Client: How does a nanobody grip a site where greasy proline, leucine and tryptophan side chains sit among charged groups and backbone atoms that want hydrogen bonds? My target is a bacterial proteinase inhibitor I42 chagasin domain-containing protein.

Target sequence: MLRRAIFLALLLAPPAQAAETLRLNPGASTTLRLKENLSTGYSWRLDTAASESLDRVAVSDGGHKRGAEMPGAPGEHVWIIKGVAPGAATIAFAYQRPWEPAPVETRRVEVVVAPR

Starting nanobody: DVQLVESGGGLVQPGGSLRLSCAASGFTSSSYFMGWFRQAPGKEREFIGGILVSSGITYYAVSVKGRFTISRDNSKNTLYLQMNSLRPEDTAVYYCAAKDWGYGTSPGTFDYWGQGTLVTVSS

Co-folded model of the target and the binder:
């Protein structure tokens, strides 16, 4: 499947770090901040195709928050994650340029929404 | 739905200039990346440059940096490609493209494409 774009497409596994697990009650929210530098063309995206059970959570885009007040300065992409229904979800994020077919970094977050 | 219509292609001599336009309609948000691609006969489609609509930050491929300029007229929903110092190797069909760059899309290719406008650089 990963023919000539072999190693580029296989970047979906090794760059990802150990999964973070969040535990939320229904209706509770938490904030996830991911470093990004928009001047490079890269930004964090929610990868719905690589995510699982997103009906258990609500993921909201809080936008880019600048770090320094200088052109080209890095910042953070702010994500708001709310527990919706009991169960487990996997939220996948991809660090990517719009014009390139594959991300250069991925991040996975496991979410367990408690009963009640 | 989103529609993109390119215009401004034509025949131009080497060293000349040409300005392409991409009229856009149907966007329901401001979270789009708009870009220009080109495809010469027998070659793969090449990214030329683009603009992140929300920030106005522009990006250029090395092959055209310094010669091509991207701008956008927000009041007319129009993306421009100003091409200067044109060379025979710039001969291609030029495409305008747009990608939802909000937050909840799969990585990959652009969602919306124009039908293209031909640019021929020849004496």
């Amino acid at each position: 499947m990963l023919r000539r774009a072999i190693f580029l497409a296989l970047l979906l596994a090794p760059p990802a770090q150990a999964a973070e697990t969040l535990r939320l009650n229904p209706g509770a929210s938490t904030t996830l901040r991911l470093k990004e530098n928009l001047s490079t063309g890269y930004s964090w995206r929610l990868d719905t195709a690589a995510s699982e059970s997103l009906d258990r959570v609500a993921v909201s885009d809080g936008g880019h928050k600048r770090g320094a007040e200088m052109p080209g300065a890095p910042g953070e992409h702010v994500w708001i994650i709310k527990g919706v229904a009991p169960g487990a979800a996997t939220i996948a994020f991809a660090y990517q340029r719009p014009w390139e077919p594959a991300p250069v970094e991925t991040r996975r977050v496991e979410v367990v929404v408690a009963p009640r | 739905d989103v529609q993109l219509v390119e215009s401004g292609g034509g025949l131009v001599q080497p060293g000349g200039s040409l300005r392409l336009s991409c009229a856009a309609s149907g966007f329901t948000s401001s979270s789009y990346f708009m870009g220009w691609f080109r495809q010469a006969p027998g070659k793969e489609r090449e990214f030329i440059g683009g603009i992140l609509v929300s920030s106005g930050i522009t990006y250029y491929a090395v092959s055209v940096k310094g010669r091509f300029t991207i701008s956008r007229d927000n009041s007319k929903n129009t993306l421009y490609l100003q091409m200067n110092s044109l060379r025979p190797e710039d001969t291609a069909v030029y495409y305008c493209a747009a990608k939802d760059w909000g937050y909840g899309t799969s990585p990959g290719t652009f969602d919306y494409w124009g039908q293209g406008t031909l640019v021929t650089v020849s004496s």

Consultant: It has to cover the nonpolar surface without stranding the polar groups. Every structure and binding outcome we discuss is computed, not measured. Numbering runs sequentially along each chain, with no antibody scheme. Each mutant is compared with the reference, the best design so far.

Client: What do W101L and Y103F do in the binder's CDR3?

Consultant: They give a much poorer predicted binder. In the reference, Trp101 hydrogen-bonds to target Ser43 and lies against Arg45, Gln96, Arg97 and Pro98, while binder Tyr103 covers target Leu46, Asp61 and Trp79. The mutant cannot be placed reliably. Leucine may be too small to replace the indole, but either edit could be responsible.

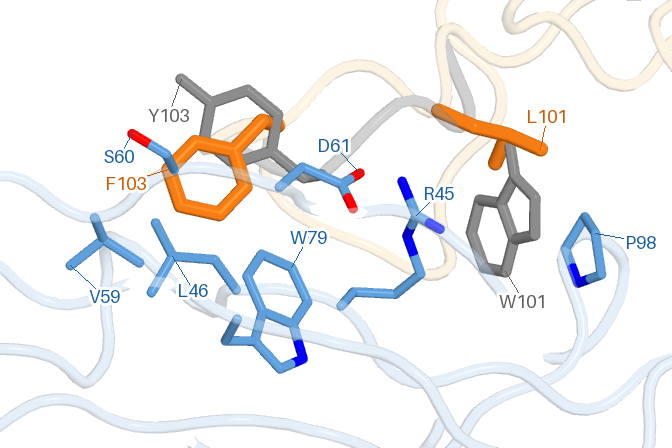
W101L and Y103F are laid onto the earlier pose near target Arg45, Leu46, Trp79 and Pro98, with old side chains gray, new ones orange and target residues blue. The close-ups each come from a single predicted structure, whose polar contacts are dashed; the text counts only contacts that most of the models share.

Client: And F33N in CDR1, with G102Y in CDR3?

Consultant: This too is a far poorer predicted binder, with no dependable pose. Binder Phe33 normally rests on target Pro98 and Trp99, and the Gly102 backbone hydrogen-bonds to target Arg45. Asparagine plausibly suits those rings badly, though I cannot separate the two edits.

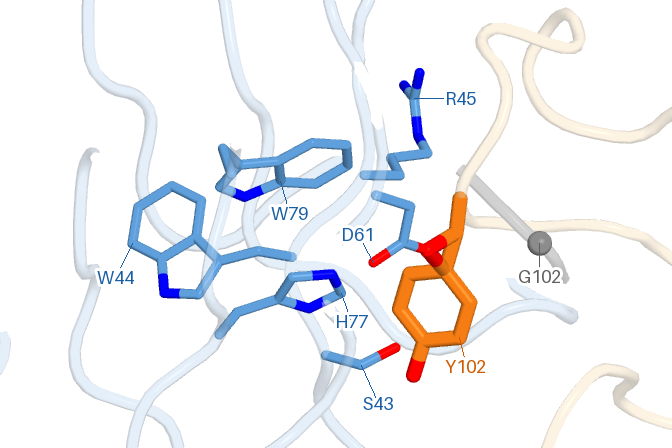
G102Y is shown with target Ser43, Arg45, Asp61, His77 and Trp79.

Client: What about two glutamines in CDR3, G102Q and P107Q?

Consultant: Predicted binding is about the same, so the reference stays. Gln102 trades the bond to target Arg45 for backbone pairing with Leu46 and contact with Asp61. Binder Gln107 gives up proline's packing against target Asp47 and Gln96. Gain and loss may cancel.

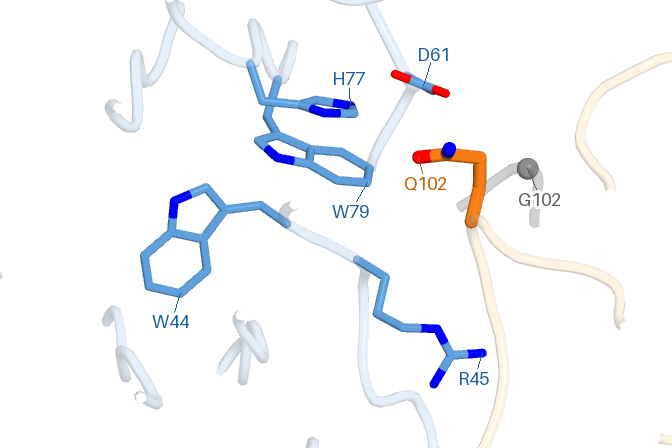
G102Q appears beside target Trp44, Arg45, Asp61 and His77.

Client: How does F33I fare with G108R in CDR3?

Consultant: The pair makes a much poorer predicted binder, and its placement is uncertain. Isoleucine is hydrophobic but lacks the flat face that Phe33 offers target Pro98 and Trp99. Binder Gly108 only grazes the target around Gln96 and Pro101, where arginine might not fit.

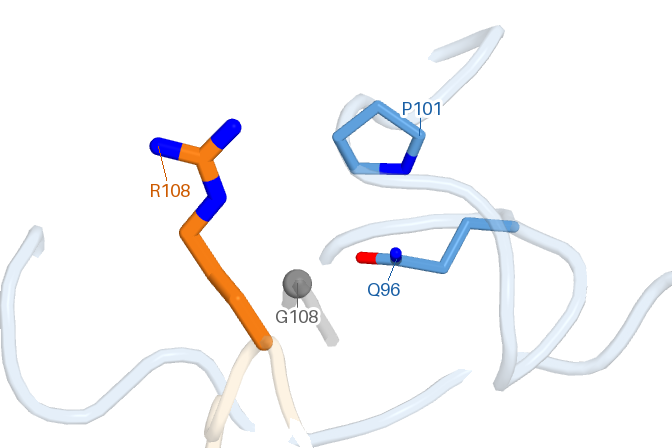
G108R is drawn with target Gln96 and Pro101.

Client: Suppose F33M accompanies W101L?

Consultant: Again, a far poorer predicted binder results, without a credible pose. Both original rings touch target Pro98. Proline packs well against aromatic faces, so I suspect that aliphatic replacements cradle it less well.

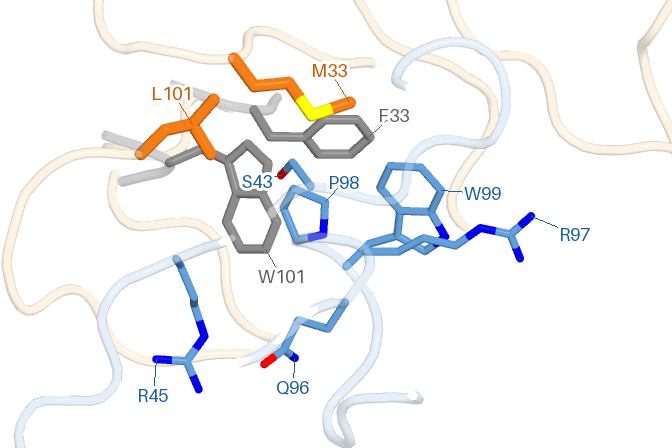
W101L and F33M are shown around target Arg45, Pro98 and Trp99.

Client: What of Y59I in CDR2, together with Y103N?

Consultant: That mutant is a much poorer predicted binder. Tyr59 hydrogen-bonds to the backbone of target Leu38 and leans on Gly41 and Trp99. Isoleucine has no hydroxyl, and asparagine offers target Leu46 and Trp79 little nonpolar surface. Without a trustworthy pose, both explanations remain guesses.

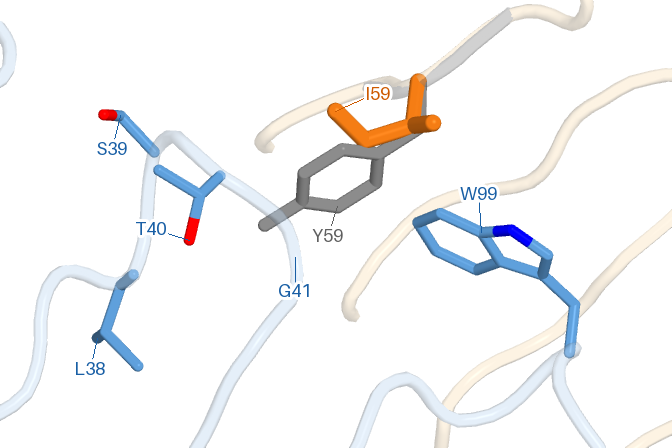
Y59I is laid onto the earlier pose beside target Leu38, Gly41 and Trp99.

Client: And Y103M with P107G?

Consultant: This is a far better predicted binder, and both edits enter the reference. Met103 still covers target Leu46, Asp61 and Trp79, though tyrosine's backbone pairing with Leu46 goes. Binder Gly107 replaces proline's packing with a backbone hydrogen bond to target Gln96. Flexible methionine may fit the patch more closely, while glycine may let the loop relax.

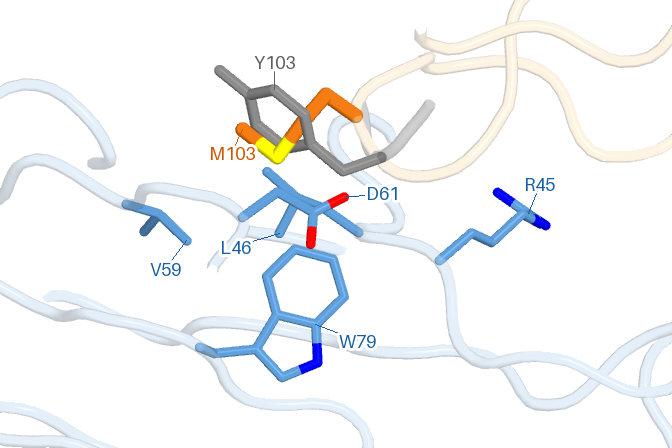
Y103M is shown with target Leu46, Val59, Asp61 and Trp79.

Client: What happens with S55N and Y59L in CDR2?

Consultant: We get a much poorer predicted binder. Ser55 skims target Leu38, whereas Asn55 hydrogen-bonds to target Asp61. Binder Leu59 keeps nonpolar contacts but loses the bond to Leu38. Elsewhere, binder Phe33, Lys99 and Trp101 lose interactions with target Trp99, Pro98 and Ser43, respectively. The binder appears to shift, at a cost that the new bond does not repay.

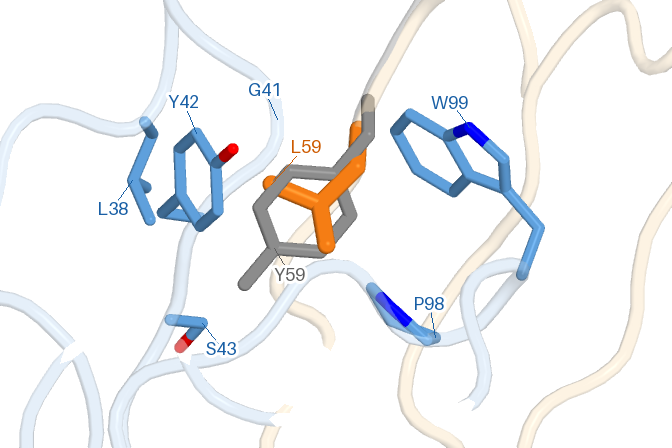
Y59L is shown near target Leu38, Gly41, Pro98 and Trp99, with the old binder laid onto the new pose.

Client: How about I57F in CDR2, plus M103Y?

Consultant: It is a poorer predicted binder. Phe57 extends isoleucine's contact with target Leu38 to Ser39, but the restored Tyr103 merely brushes target Leu46, losing methionine's packing there and on Asp61 and Trp79. That suggests methionine suits this loop better, without clearing I57F.

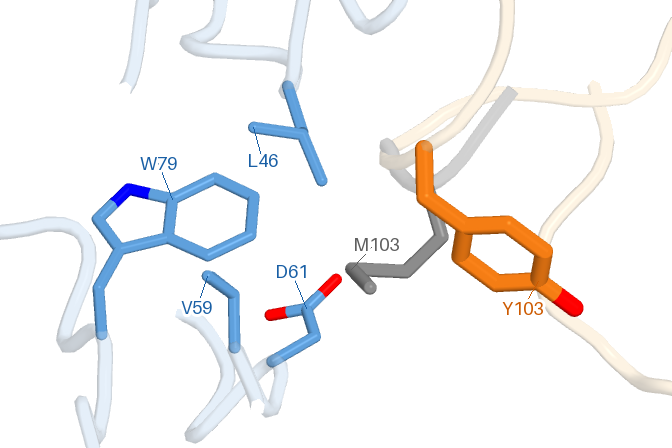
M103Y appears with target Leu46, Val59, Asp61 and Trp79.

Client: What do Y59M and G108S give?

Consultant: A far poorer predicted binder. Met59 stays against target Gly41 and Trp99 but drops the hydrogen bond to Leu38. Binder Ser108, like glycine, hardly reaches the target. Tyrosine's ring or hydroxyl may matter, or the loop may need glycine's freedom.

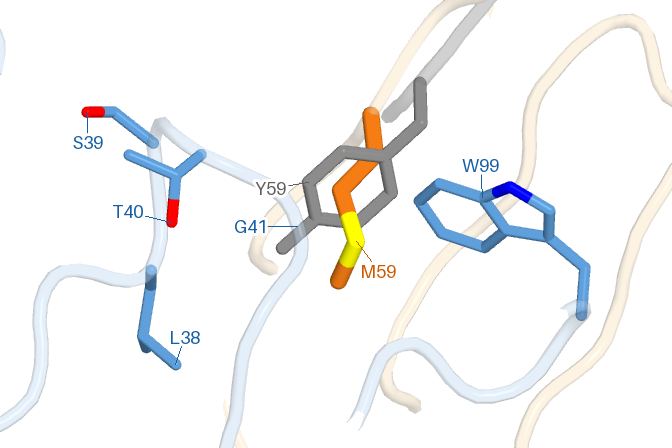
Y59M is drawn beside target Leu38, Gly41 and Trp99.

Client: And K99Y with S106W, both in CDR3?

Consultant: Together they make a much poorer predicted binder, with no reliable docking arrangement. In the reference, binder Lys99 lies against target Pro98 and hydrogen-bonds to its backbone, while Ser106 just reaches target Arg45. Two bulky rings could crowd the interface or reshape the loop.

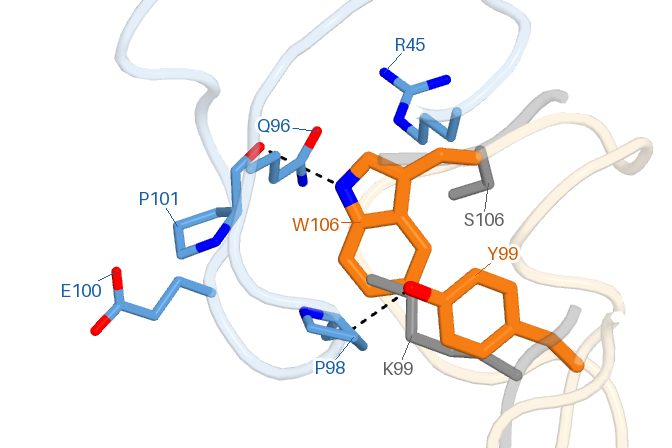
S106W and K99Y are shown with target Arg45, Gln96, Pro98 and Glu100.

Client: What about S31T in CDR1, with S106P?

Consultant: The mutant is a poorer predicted binder. Thr31 gains a faint touch on target Asp61, Pro106 grazes target Arg45 as serine does, and binder Leu52 settles against target Leu38. These contacts do not explain the decline.

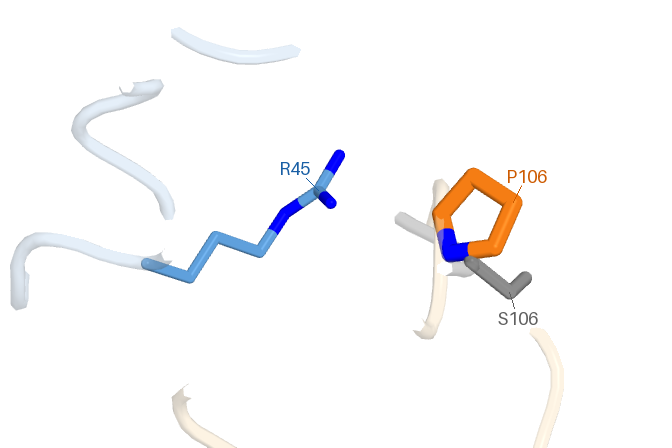
S106P is shown beside target Arg45.

Client: How do G102R and F110N fare in CDR3?

Consultant: They yield a poorer predicted binder. Arg102 loses the backbone pairing that Gly102 now has with target Leu46. Binder Phe110 covers target Pro98 and Trp99, whereas Asn110 makes no lasting contact. Either loss could account for it.

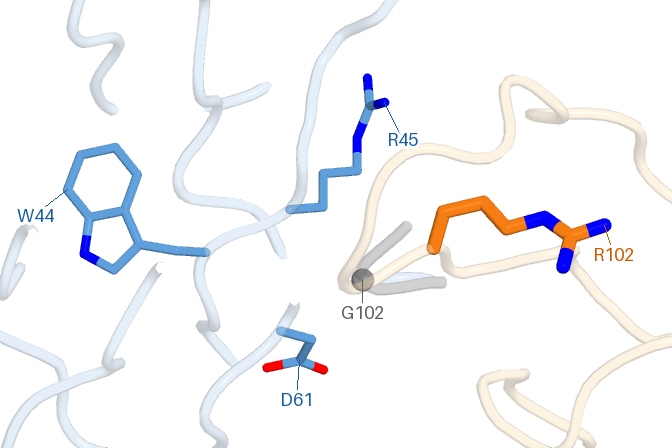
G102R appears with target Trp44, Arg45 and Asp61.

Client: Suppose F33I comes with T105N in CDR3?

Consultant: That is a far poorer predicted binder, and its pose is unresolved. Thr105 ordinarily rests on target Thr48, so its replacement may contribute. Still, every mutant lacking binder Phe33 fares badly, which points toward that ring's fit on target Pro98 and Trp99.

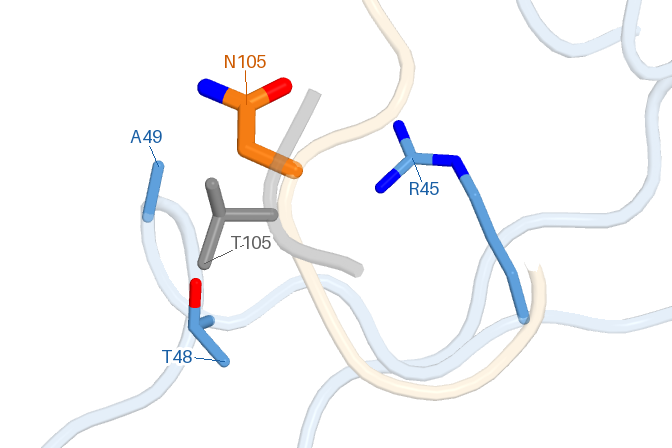
T105N is drawn with target Arg45, Thr48 and Ala49.

Client: And M103Q with G108A?

Consultant: A poorer predicted binder emerges. Gln103 keeps only a glancing contact with target Leu46, and binder Ala108 remains peripheral, near target Pro101. Glutamine is about as long as methionine, so its polarity may be the trouble beside target Leu46 and Trp79.

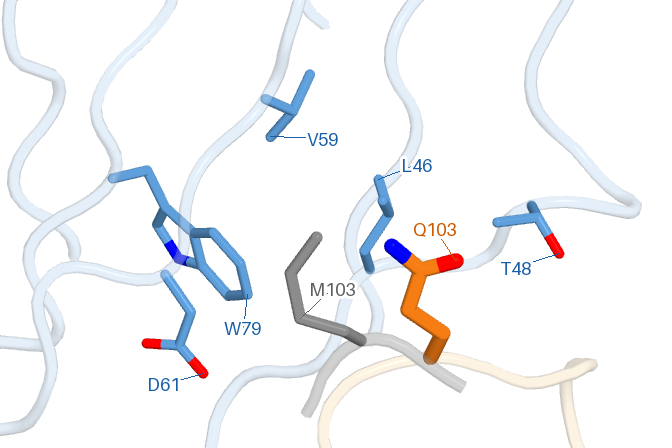
M103Q is shown among target Leu46, Val59, Asp61 and Trp79.

Client: What does G102Y do alongside G104S in CDR3?

Consultant: The combination is a better predicted binder and becomes the reference. Tyr102 keeps the backbone pairing with target Leu46 and adds packing on Asp61 and His77. Where Gly104 hardly touches, Ser104 hydrogen-bonds with target Arg45, Leu46 and Thr48, largely through its backbone. Binder Thr105 also gains a backbone bond to Thr48. The earlier setback with G102Y may therefore reflect F33N or the different CDR3 around it.

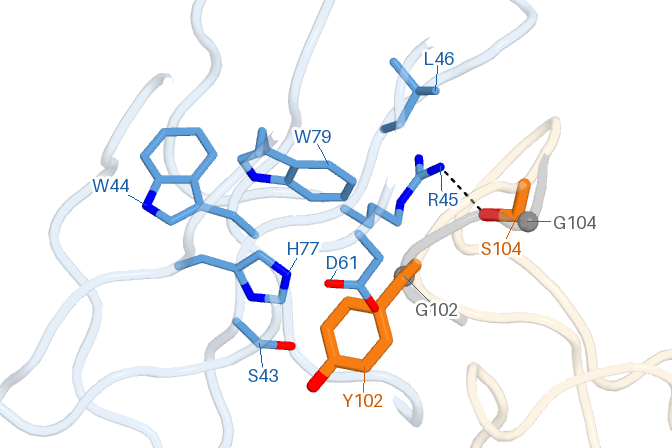
G102Y and G104S appear with target Arg45, Leu46, Asp61 and His77.

Client: What about S31G, with L52W in CDR2?

Consultant: This is a better predicted binder, and both edits are kept. Position 31 grazes target Asp61 either way. Leu52 has little contact, but Trp52 spreads across target Leu38, Gly41, Ser43 and Pro98 and hydrogen-bonds to the Leu38 backbone. Binder Phe37, Ile57 and Tyr59 gain packing, while Tyr59, Lys99 and Trp101 lose their earlier bonds to target Leu38, Pro98 and Ser43. The broad indole probably outweighs those losses.

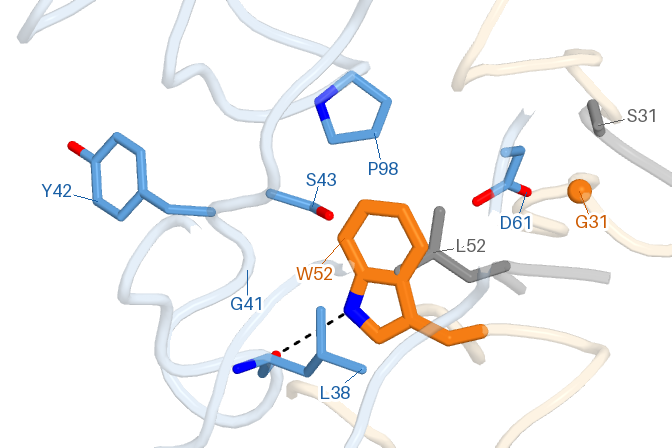
L52W and S31G are shown with target Leu38, Gly41, Ser43, Asp61 and Pro98.

Client: Which design is best overall?

Consultant: This one, a far better predicted binder than the start, with a confidently modelled interface. It carries S31G, L52W, G102Y, Y103M, G104S and P107G.

Final sequence: DVQLVESGGGLVQPGGSLRLSCAASGFTSSGYFMGWFRQAPGKEREFIGGIWVSSGITYYAVSVKGRFTISRDNSKNTLYLQMNSLRPEDTAVYYCAAKDWYMSTSGGTFDYWGQGTLVTVSS

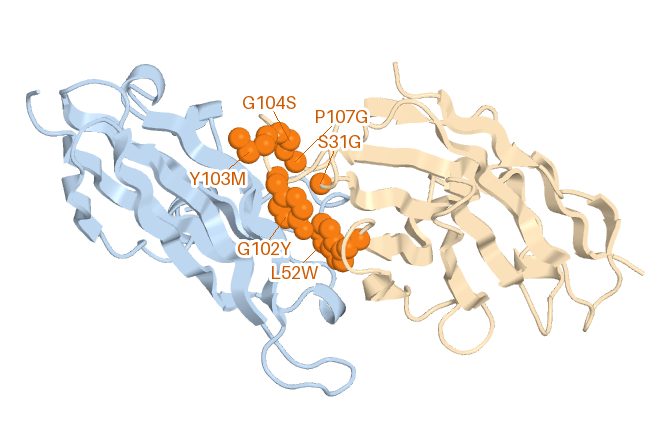
The final complex has the target in pale blue and the binder in pale orange, with side chains that differ from the start as orange spheres.

Client: So what does this target want from a binder?

Consultant: The edits come in pairs, so individual preferences are inferences. Chiefly, the predictions favor an aromatic enclosure around target Pro98 and Trp99, built from binder Phe33, Trp52, Tyr59, Trp101 and Phe110, with framework Phe37 and Phe47. Rings that also hydrogen-bond seem especially suitable: in the final model, Trp52 bonds to target Leu38, Tyr59 to target Arg97, and Trp101 to the backbone of target Ser43.

They also favor a CDR3 whose backbone hydrogen-bonds to target Arg45 and Leu46. That loop has tyrosine at 102 against target Asp61, His77 and Trp79, flexible nonpolar methionine at 103 over target Leu46 and Trp79, serine at 104, and glycines at 107 and 108, the latter pairing with the backbone of target Pro98 and Glu100.

The predictions argue against aliphatic or polar replacements for the enclosing rings, amides at binder position 103, and added bulk at 99, 106 or 108. They reward new contacts when the packing around both target patches survives.